# Substitutions in a minibinder directed at a hemerythrin-like protein

A phenylalanine near the end of a target helix marks this binding site, where leucine and lysine side chains of the binder gather around its ring. The target is a hemerythrin-like protein from Magnetospirillum sp. SS-4, and the binder is a helical miniprotein of 64 residues.

Target sequence: MRIFWQESMCLGVPALDDDHRRLVVLLDQVCLALQGRNLPGAGRAVEEFIDALGLHFAHEERLIDQFGGDADERHRDGHAETLGLVERLREAIIDAADHALAITLASDLITQWITRLFHHDSDLVRHLKAPSSAGEPATPAAQPAERPMTRPRIS

Starting binder sequence: SLEEFVEEARKIAEELLATGDERYYELIRRLIRENAEEVERQLDLVKIFVQILAEVKEERRRRQ

The predicted pose of the binder on its target:
Amino acid sequence: MRIFWQESMCLGVPALDDDHRRLVVLLDQVCLALQGRNLPGAGRAVEEFIDALGLHFAHEERLIDQFGGDADERHRDGHAETLGLVERLREAIIDAADHALAITLASDLITQWITRLFHHDSDLVRHLKAPSSAGEPATPAAQPAERPMTRPRIS
Amino acid sequence: SLEEFVEEARKIAEELLATGDERYYELIRRLIRENAEEVERQLDLVKIFVQILAEVKEERRRRQ
């Protein structure tokens, strides 16, 4: 069984959807290698996944900084948790060569990351879709306030 | 059975998508381990859960 990109995984934000498509491909490669008992291949795929995930998280954090959001600290905490889990997976594959642990950690990673993707990015997606598309630049004039805290905006 | 796993996994997916409560992460991890008689089956069950998440998200989108 494989993980394929599915339309319902789309957030509707092209830059993030491109990142997620790449990450899903890399996760599928890790799973295939583990199911085939190919630890060297799983090691190469997980290192590529770690690199792509780090770039993706940096991308999201830059967008959060640009548009703001009340969930910023929880978003960054979720990133740290996911990176920690992926590092344990890498160690299980490369350092320990522990196939059973690697499968369990991969299962945990997919569960956590995919669910966090769908839920923890909801506020970010609302911000990115509300004022203007974040993909190709139009000249944004203002951002509507969805959850104003201290500085309401007039539009 | 697989049907029972899918039914429970859908309930968990609804709550995870609605709340993001970390306790539901642990519930689905446990459900996967309890329904995977061997470690290798865990990846099969988690892939089914990913499909369930995708279906539930699409259903919720249509309800808007």
């Amino acid at each position: 069984m494989r993980i394929f990109w599915q339309e319902s995984m789309c957030l509707g934000v092209p830059a993030l959807d491109d990142d997620h498509r790449r990450l899903v491909v890399l996760l599928d490669q890790v799973c295939l290698a583990l199911q085939g008992r190919n630890l060297p291949g799983a090691g190469r795929a997980v290192e590529e996944f770690i690199d792509a995930l780090g770039l993706h998280f940096a991308h999201e954090e830059r967008l959060i900084d640009q548009f703001g959001g009340d969930a910023d600290e929880r978003h960054r905490d979720g990133h740290a948790e996911t990176l920690g889990l992926v590092e344990r997976l890498r160690e299980a594959i490369i350092d320990a060569a522990d196939h059973a642990l690697a499968i369990t950690l991969a299962s945990d990673l997919i569960t956590q990351w995919i669910t966090r993707l769908f839920h923890h990015d909801s506020d970010l997606v609302r911000h990115l879709k509300a004022p203007s598309s974040a993909g190709e630049p139009a000249t944004p004039a203002a951002q509507p306030a969805e959850r104003p805290m201290t500085r309401p905006r007039i539009s | 059975s697989l049907e029972e796993f899918v039914e429970e996994a859908r309930k968990i997916a609804e709550e995870l998508l609605a709340t993001g409560d970390e306790r539901y992460y642990e519930l689905i991890r446990r459900l996967i381990r309890e329904n995977a008689e061997e470690v290798e089956r865990q990846l099969d069950l988690v892939k089914i859960f990913v499909q369930i998440l995708a279906e539930v998200k699409e259903e919720r989108r249509r309800r808007q």

All structures and effects described here are computed predictions, not measurements. Each step modifies the parent sequence, meaning the best design so far, and is compared with it. Substitutions are always in the binder.

Step 1. L16→N is predicted to be highly unfavorable for binding. L16, in the binder's first helix, rests against target T115, whereas the variant has no reliable modelled placement. A small polar amide probably cannot replace the leucine's nonpolar cover of the threonine.

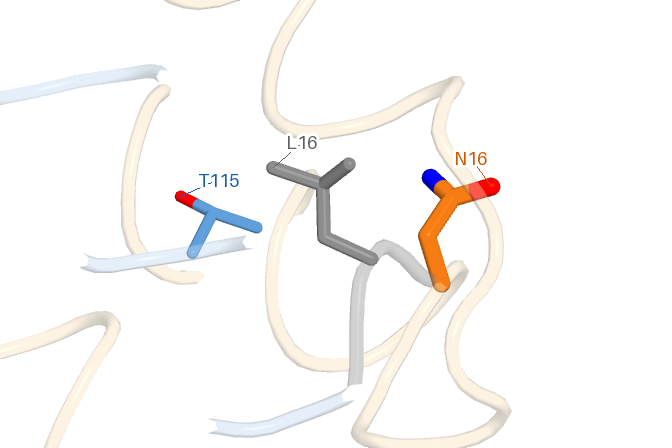
L16→N is overlaid on the parent pose beside target T115, with the old side chain gray, the new one orange and target residues blue. Dashes in these pictures mark polar contacts in a single prediction; the text goes by what most predictions agree on, which may be fewer bonds.

Step 2. The bottom line on E40→R is that predicted binding is essentially unaffected. In the third helix, E40 forms a salt bridge with target R37 and lies against target I103. Arginine puts like charges together, and binder G20 loses its backbone hydrogen bond to target H119. The salt bridge appears dispensable, and the parent is kept.

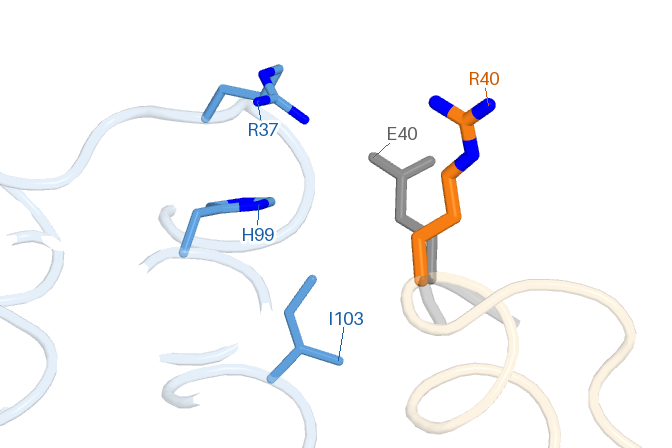
E40→R is shown with target R37, H99 and I103.

Step 3. The expected consequence of A54→S is preserved binding. A54, further along the third helix, touches target Q6. Serine hydrogen-bonds to Q6 and S8 and meets F118 on the target, but binder L17 and G20 lose their backbone bonds to H119, and E40 leaves I103. Gains and losses may cancel, and the serine is not adopted.

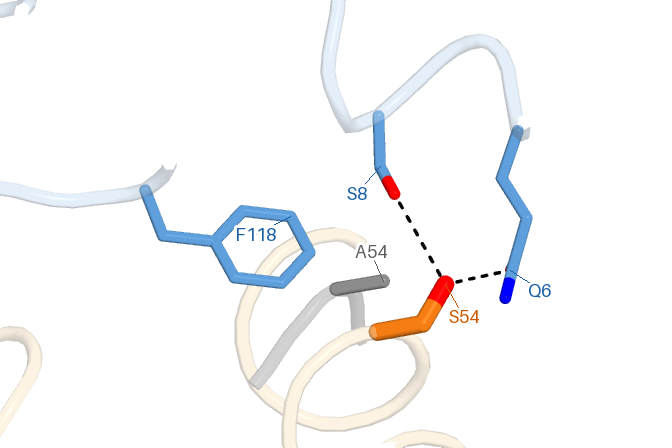
A54→S is shown with target Q6, S8 and F118.

Step 4. Following L53→V, the target is predicted to be bound about as well as by the parent sequence. This third-helix leucine spans target T115 and F118. The shorter valine retains only F118, and the L17 backbone bond to target H119 disappears. Nonpolar contact with the ring may suffice here. Leucine stays.

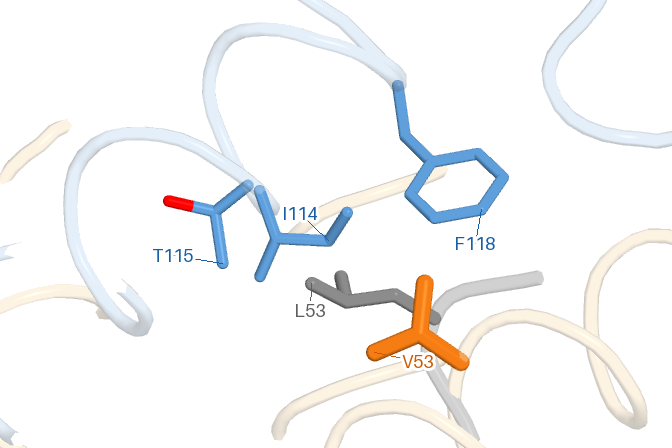
L53→V is shown with target I114, T115 and F118.

Step 5. In the T19→S/V46→P variant, the modelled interaction is greatly weakened. Binder T19 only grazes target H119, while V46 sits against target S107, I110 and T111. No dependable complex emerges. Proline could distort the third helix at a central contact, although the substitutions are not tested separately.

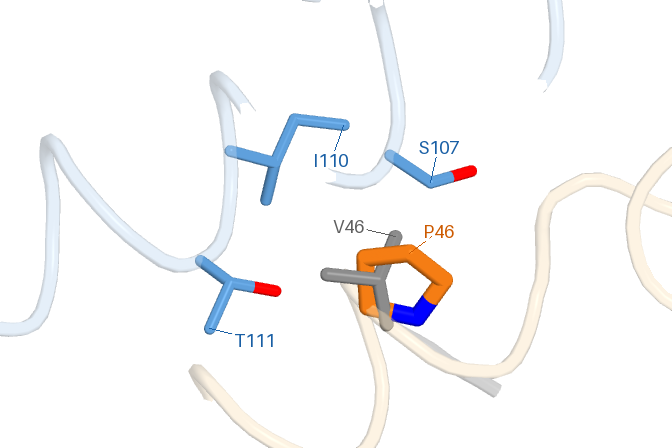
V46→P is shown with target S107, I110 and T111.

Step 6. For the binder carrying R33→N/E40→R, predicted association is strongly disfavored relative to the parent sequence. The pair removes the salt bridges from second-helix R33 to target D108 and from E40 to target R37, and the binder's position becomes uncertain. Since E40→R alone is tolerated, suspicion falls on R33→N or on the combined loss.

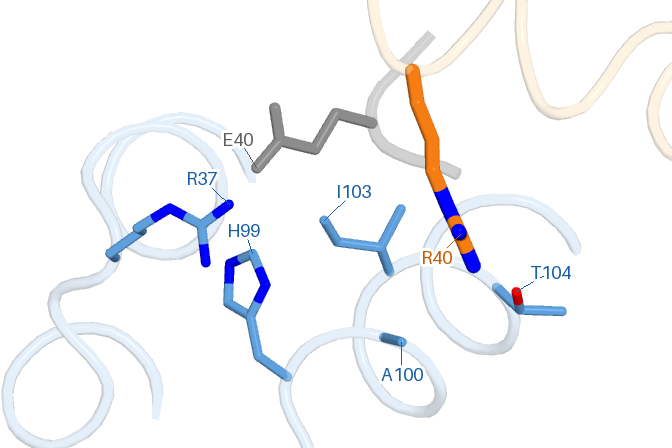
E40→R is overlaid on the parent pose near target R37, H99, A100, I103 and T104.

Step 7. A54→N is computed to be very unfavorable for binding. Asparagine keeps the alanine's contact with target Q6, hydrogen-bonds to Q6 and S8, and reaches F118. Elsewhere, binder L17 loses its bond to H119 and K47 leaves target R2. Serine makes similar local contacts without penalty, so these do not explain the drop, though the larger amide may fit poorly.

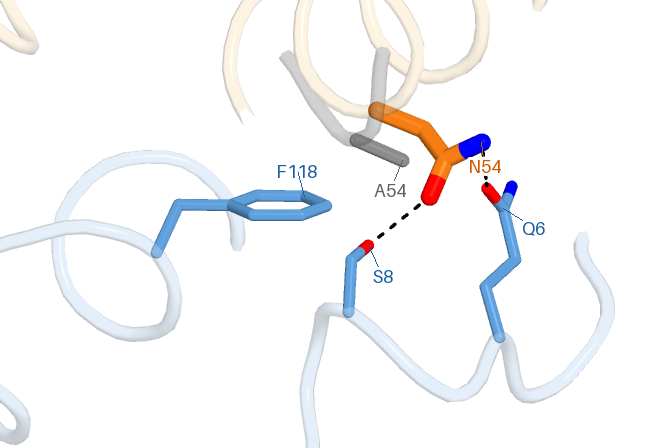
A54→N is shown with target Q6, S8 and F118.

Step 8. The net result of E22→Y is little change in predicted binding. E22, early in the second helix, lies near the like-charged target E81. Tyrosine removes that pairing but finds no stable partner, and the G20–H119 and E40–I103 contacts between binder and target lapse. Any repulsion seems to cost little, and glutamate is retained.

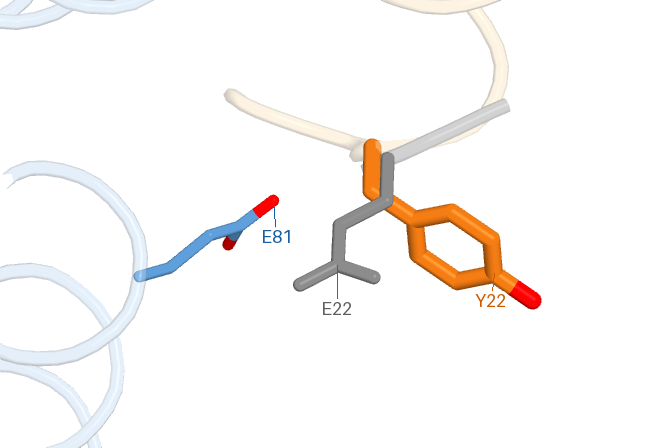
E22→Y is shown with target E81.

Step 9. The predicted consequence of A54→Q is weakened binding. Glutamine, like alanine, lies against target Q6 without hydrogen-bonding to it, and binder E40 loses touch with target I103. The position seems to prefer small residues, but size is an incomplete explanation because glutamine costs less than the shorter asparagine.

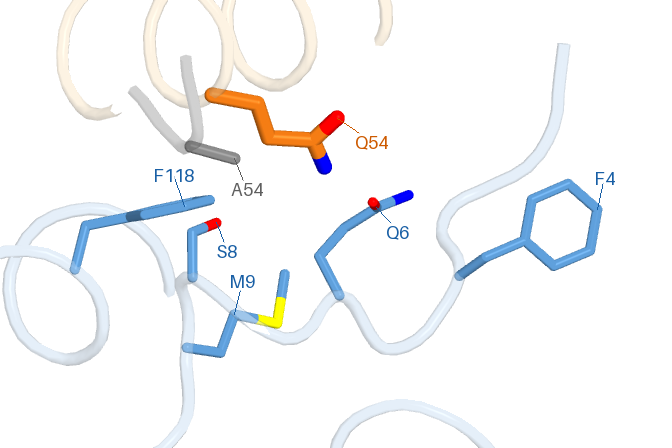
A54→Q is shown with target F4, Q6, S8, M9 and F118.

Step 10. Following G20→A, the target is expected to be bound far worse than by the parent sequence. G20, in the loop after the first helix, makes a backbone hydrogen bond to target H119, and the alanine variant cannot be placed with confidence. Other variants lose this bond harmlessly, so the likelier cause is a turn that needs backbone angles suited to glycine.

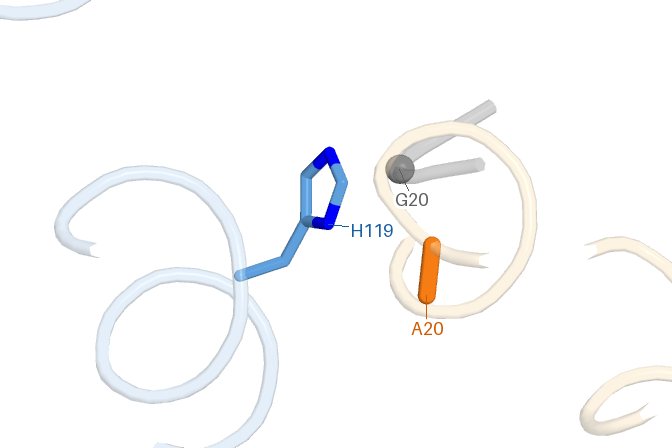
G20→A is overlaid on the parent pose beside target H119.

Step 11. In the T19→L/I32→S variant, the computed interaction is much weaker. Binder T19 is marginal to target H119, as is second-helix I32 to target S107 and T111, yet the variant lacks a credible bound arrangement. Such light contacts hardly account for this. The binder's own packing may suffer from either substitution or both.

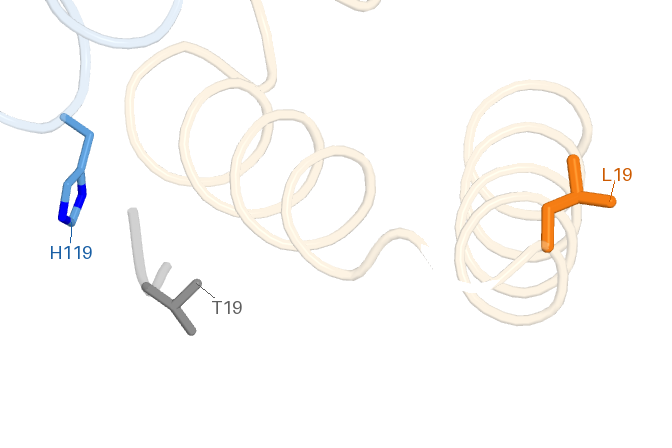
T19→L is overlaid on the parent pose beside target H119.

Step 12. For the binder carrying R29→M/R33→F, modelled association is heavily disfavored relative to the parent sequence. Both arginines extend from the second helix to form salt bridges with target D108, and no well-defined complex is found without them. Leaving the carboxylate facing only nonpolar replacements is a plausible cause, but the individual effects are unresolved.

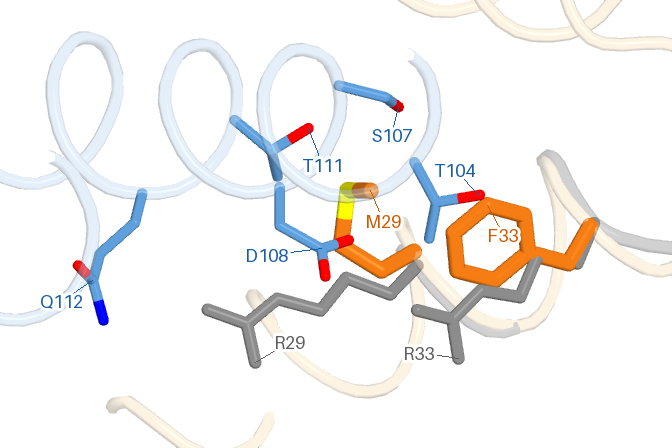
R29→M/R33→F is overlaid on the parent pose near target T104, S107, D108, T111 and Q112.

Step 13. L43→T is predicted to be severely unfavorable for binding. From the third helix, L43 nestles among target C31, Q35, I103, A106 and S107. Threonine gives up all of these and touches M1 instead. Binder D44 also loses its hydrogen bond to Q35, and the G20–H119 and E40–I103 contacts go. A short, polar side chain apparently cannot fill this pocket.

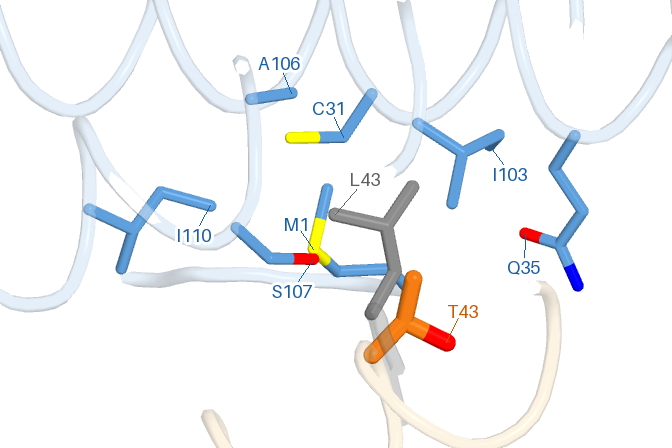
L43→T is shown with target M1, C31, Q35, I103, A106, S107 and I110.

Step 14. The bottom line on F49→L is far poorer predicted binding. F49, in the third helix, merely brushes target T111 and T115, but with leucine the binding arrangement is unresolved. The direct contacts do not explain so large an effect. The ring may instead brace the binder's helices.

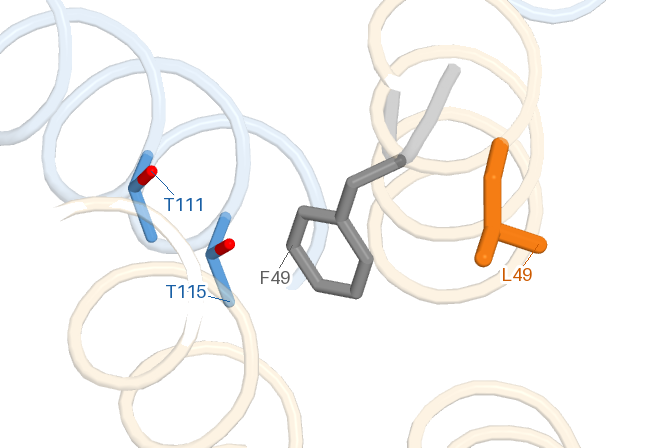
F49→L is overlaid on the parent pose beside target T111 and T115.

Step 15. The computed consequence of R29→L/E40→W is weakened binding. Leucine lies against target D108 and T111 but cannot form the arginine's salt bridge. Tryptophan trades the bridge to target R37 for glancing contact with R37 and I103, and binder K47 leaves target C31. The new nonpolar contacts seemingly fail to offset these losses, and neither substitution can be singled out.

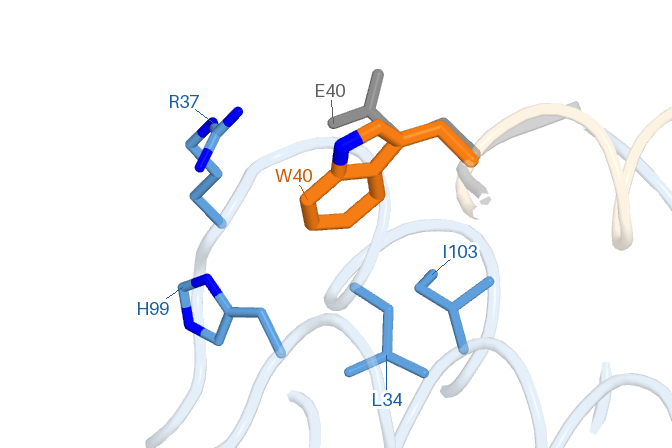
E40→W is shown with target L34, R37, H99 and I103.

Step 16. Following L16→Y, the target is predicted to be bound better than by the parent sequence. Tyrosine keeps the leucine's contact with target T115, hydrogen-bonds to its backbone and extends to H119. Binder F49 now settles against T115, while Y25 leaves it, E40 leaves I103 and K47 leaves C31. The broad ring probably covers this patch more fully than leucine or asparagine can. This variant becomes the parent sequence.

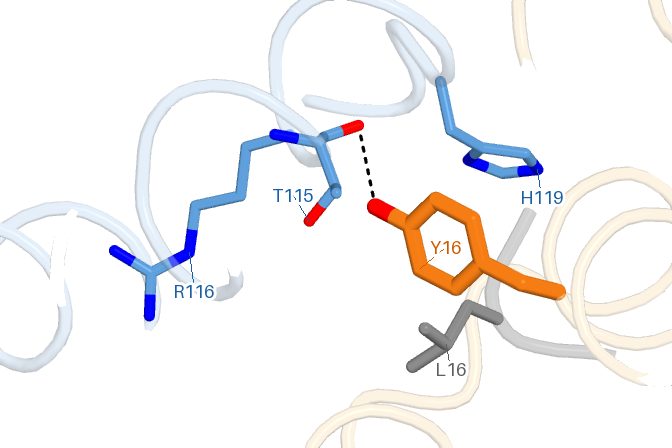
L16→Y is shown with target T115, R116 and H119.

Step 17. In the Y25→I/R29→Q variant, the modelled interaction is strengthened. In the second helix, Y25 contacts target T111 and Q112, whereas isoleucine lies along Q112, T115 and R116. Glutamine exchanges the salt bridge with target D108 for a hydrogen bond to its backbone, and rests on D108 and T111. Binder F49 gains T111, while Y16 loses its bond to T115 and V50 loses contact with F118. A closer fit along the target helix may explain the gain, which belongs to the pair. Both substitutions are carried forward.

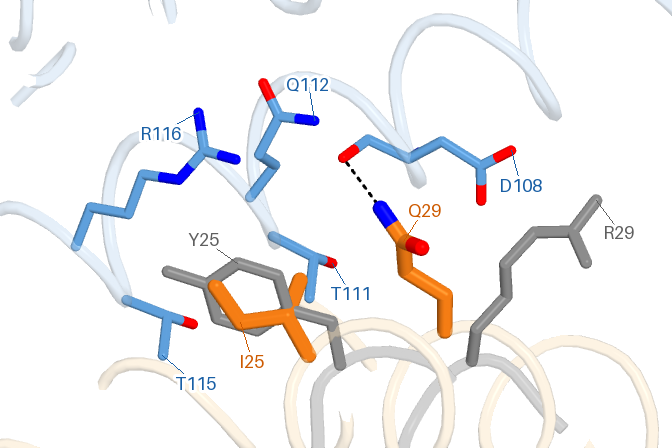
Y25→I/R29→Q is shown with target D108, T111, Q112, T115 and R116.

The best design overall carries L16→Y/Y25→I/R29→Q. It has a confidently modelled interface and is predicted to bind far better than the starting design.

Final binder sequence: SLEEFVEEARKIAEEYLATGDERYIELIQRLIRENAEEVERQLDLVKIFVQILAEVKEERRRRQ

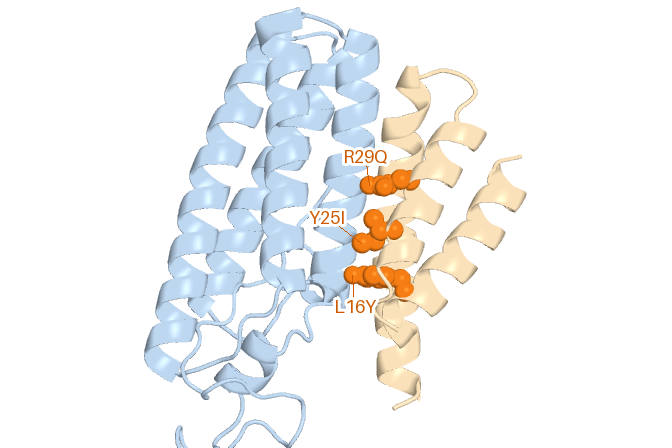
The final complex is shown with the target pale blue, the binder pale orange and the side chains of L16→Y/Y25→I/R29→Q as orange spheres.

The predictions favor a binder that covers the target helix from I103 to H119, mostly with nonpolar side chains. Binder position 43 calls for a leucine-sized hydrophobe in the pocket around target C31, I103 and A106, and position 16 for a large ring across T115, R116 and H119. Binder V46 and V50 cover target I110 and I114, while leucine or valine at 53 serves against F118. At target D108, the favored arrangement keeps binder R33 as a charged partner, with Q29 alongside and I25 further along the helix.

The predictions also favor retaining binder G20 and F49 and keeping position 54 as small as alanine or serine. The negative charges at binder positions 22 and 40 appear optional. Choices to avoid are small polar residues at 16 or 43, amides at 54, nonpolar replacement of both partners of D108 and, less certainly, proline within the third helix.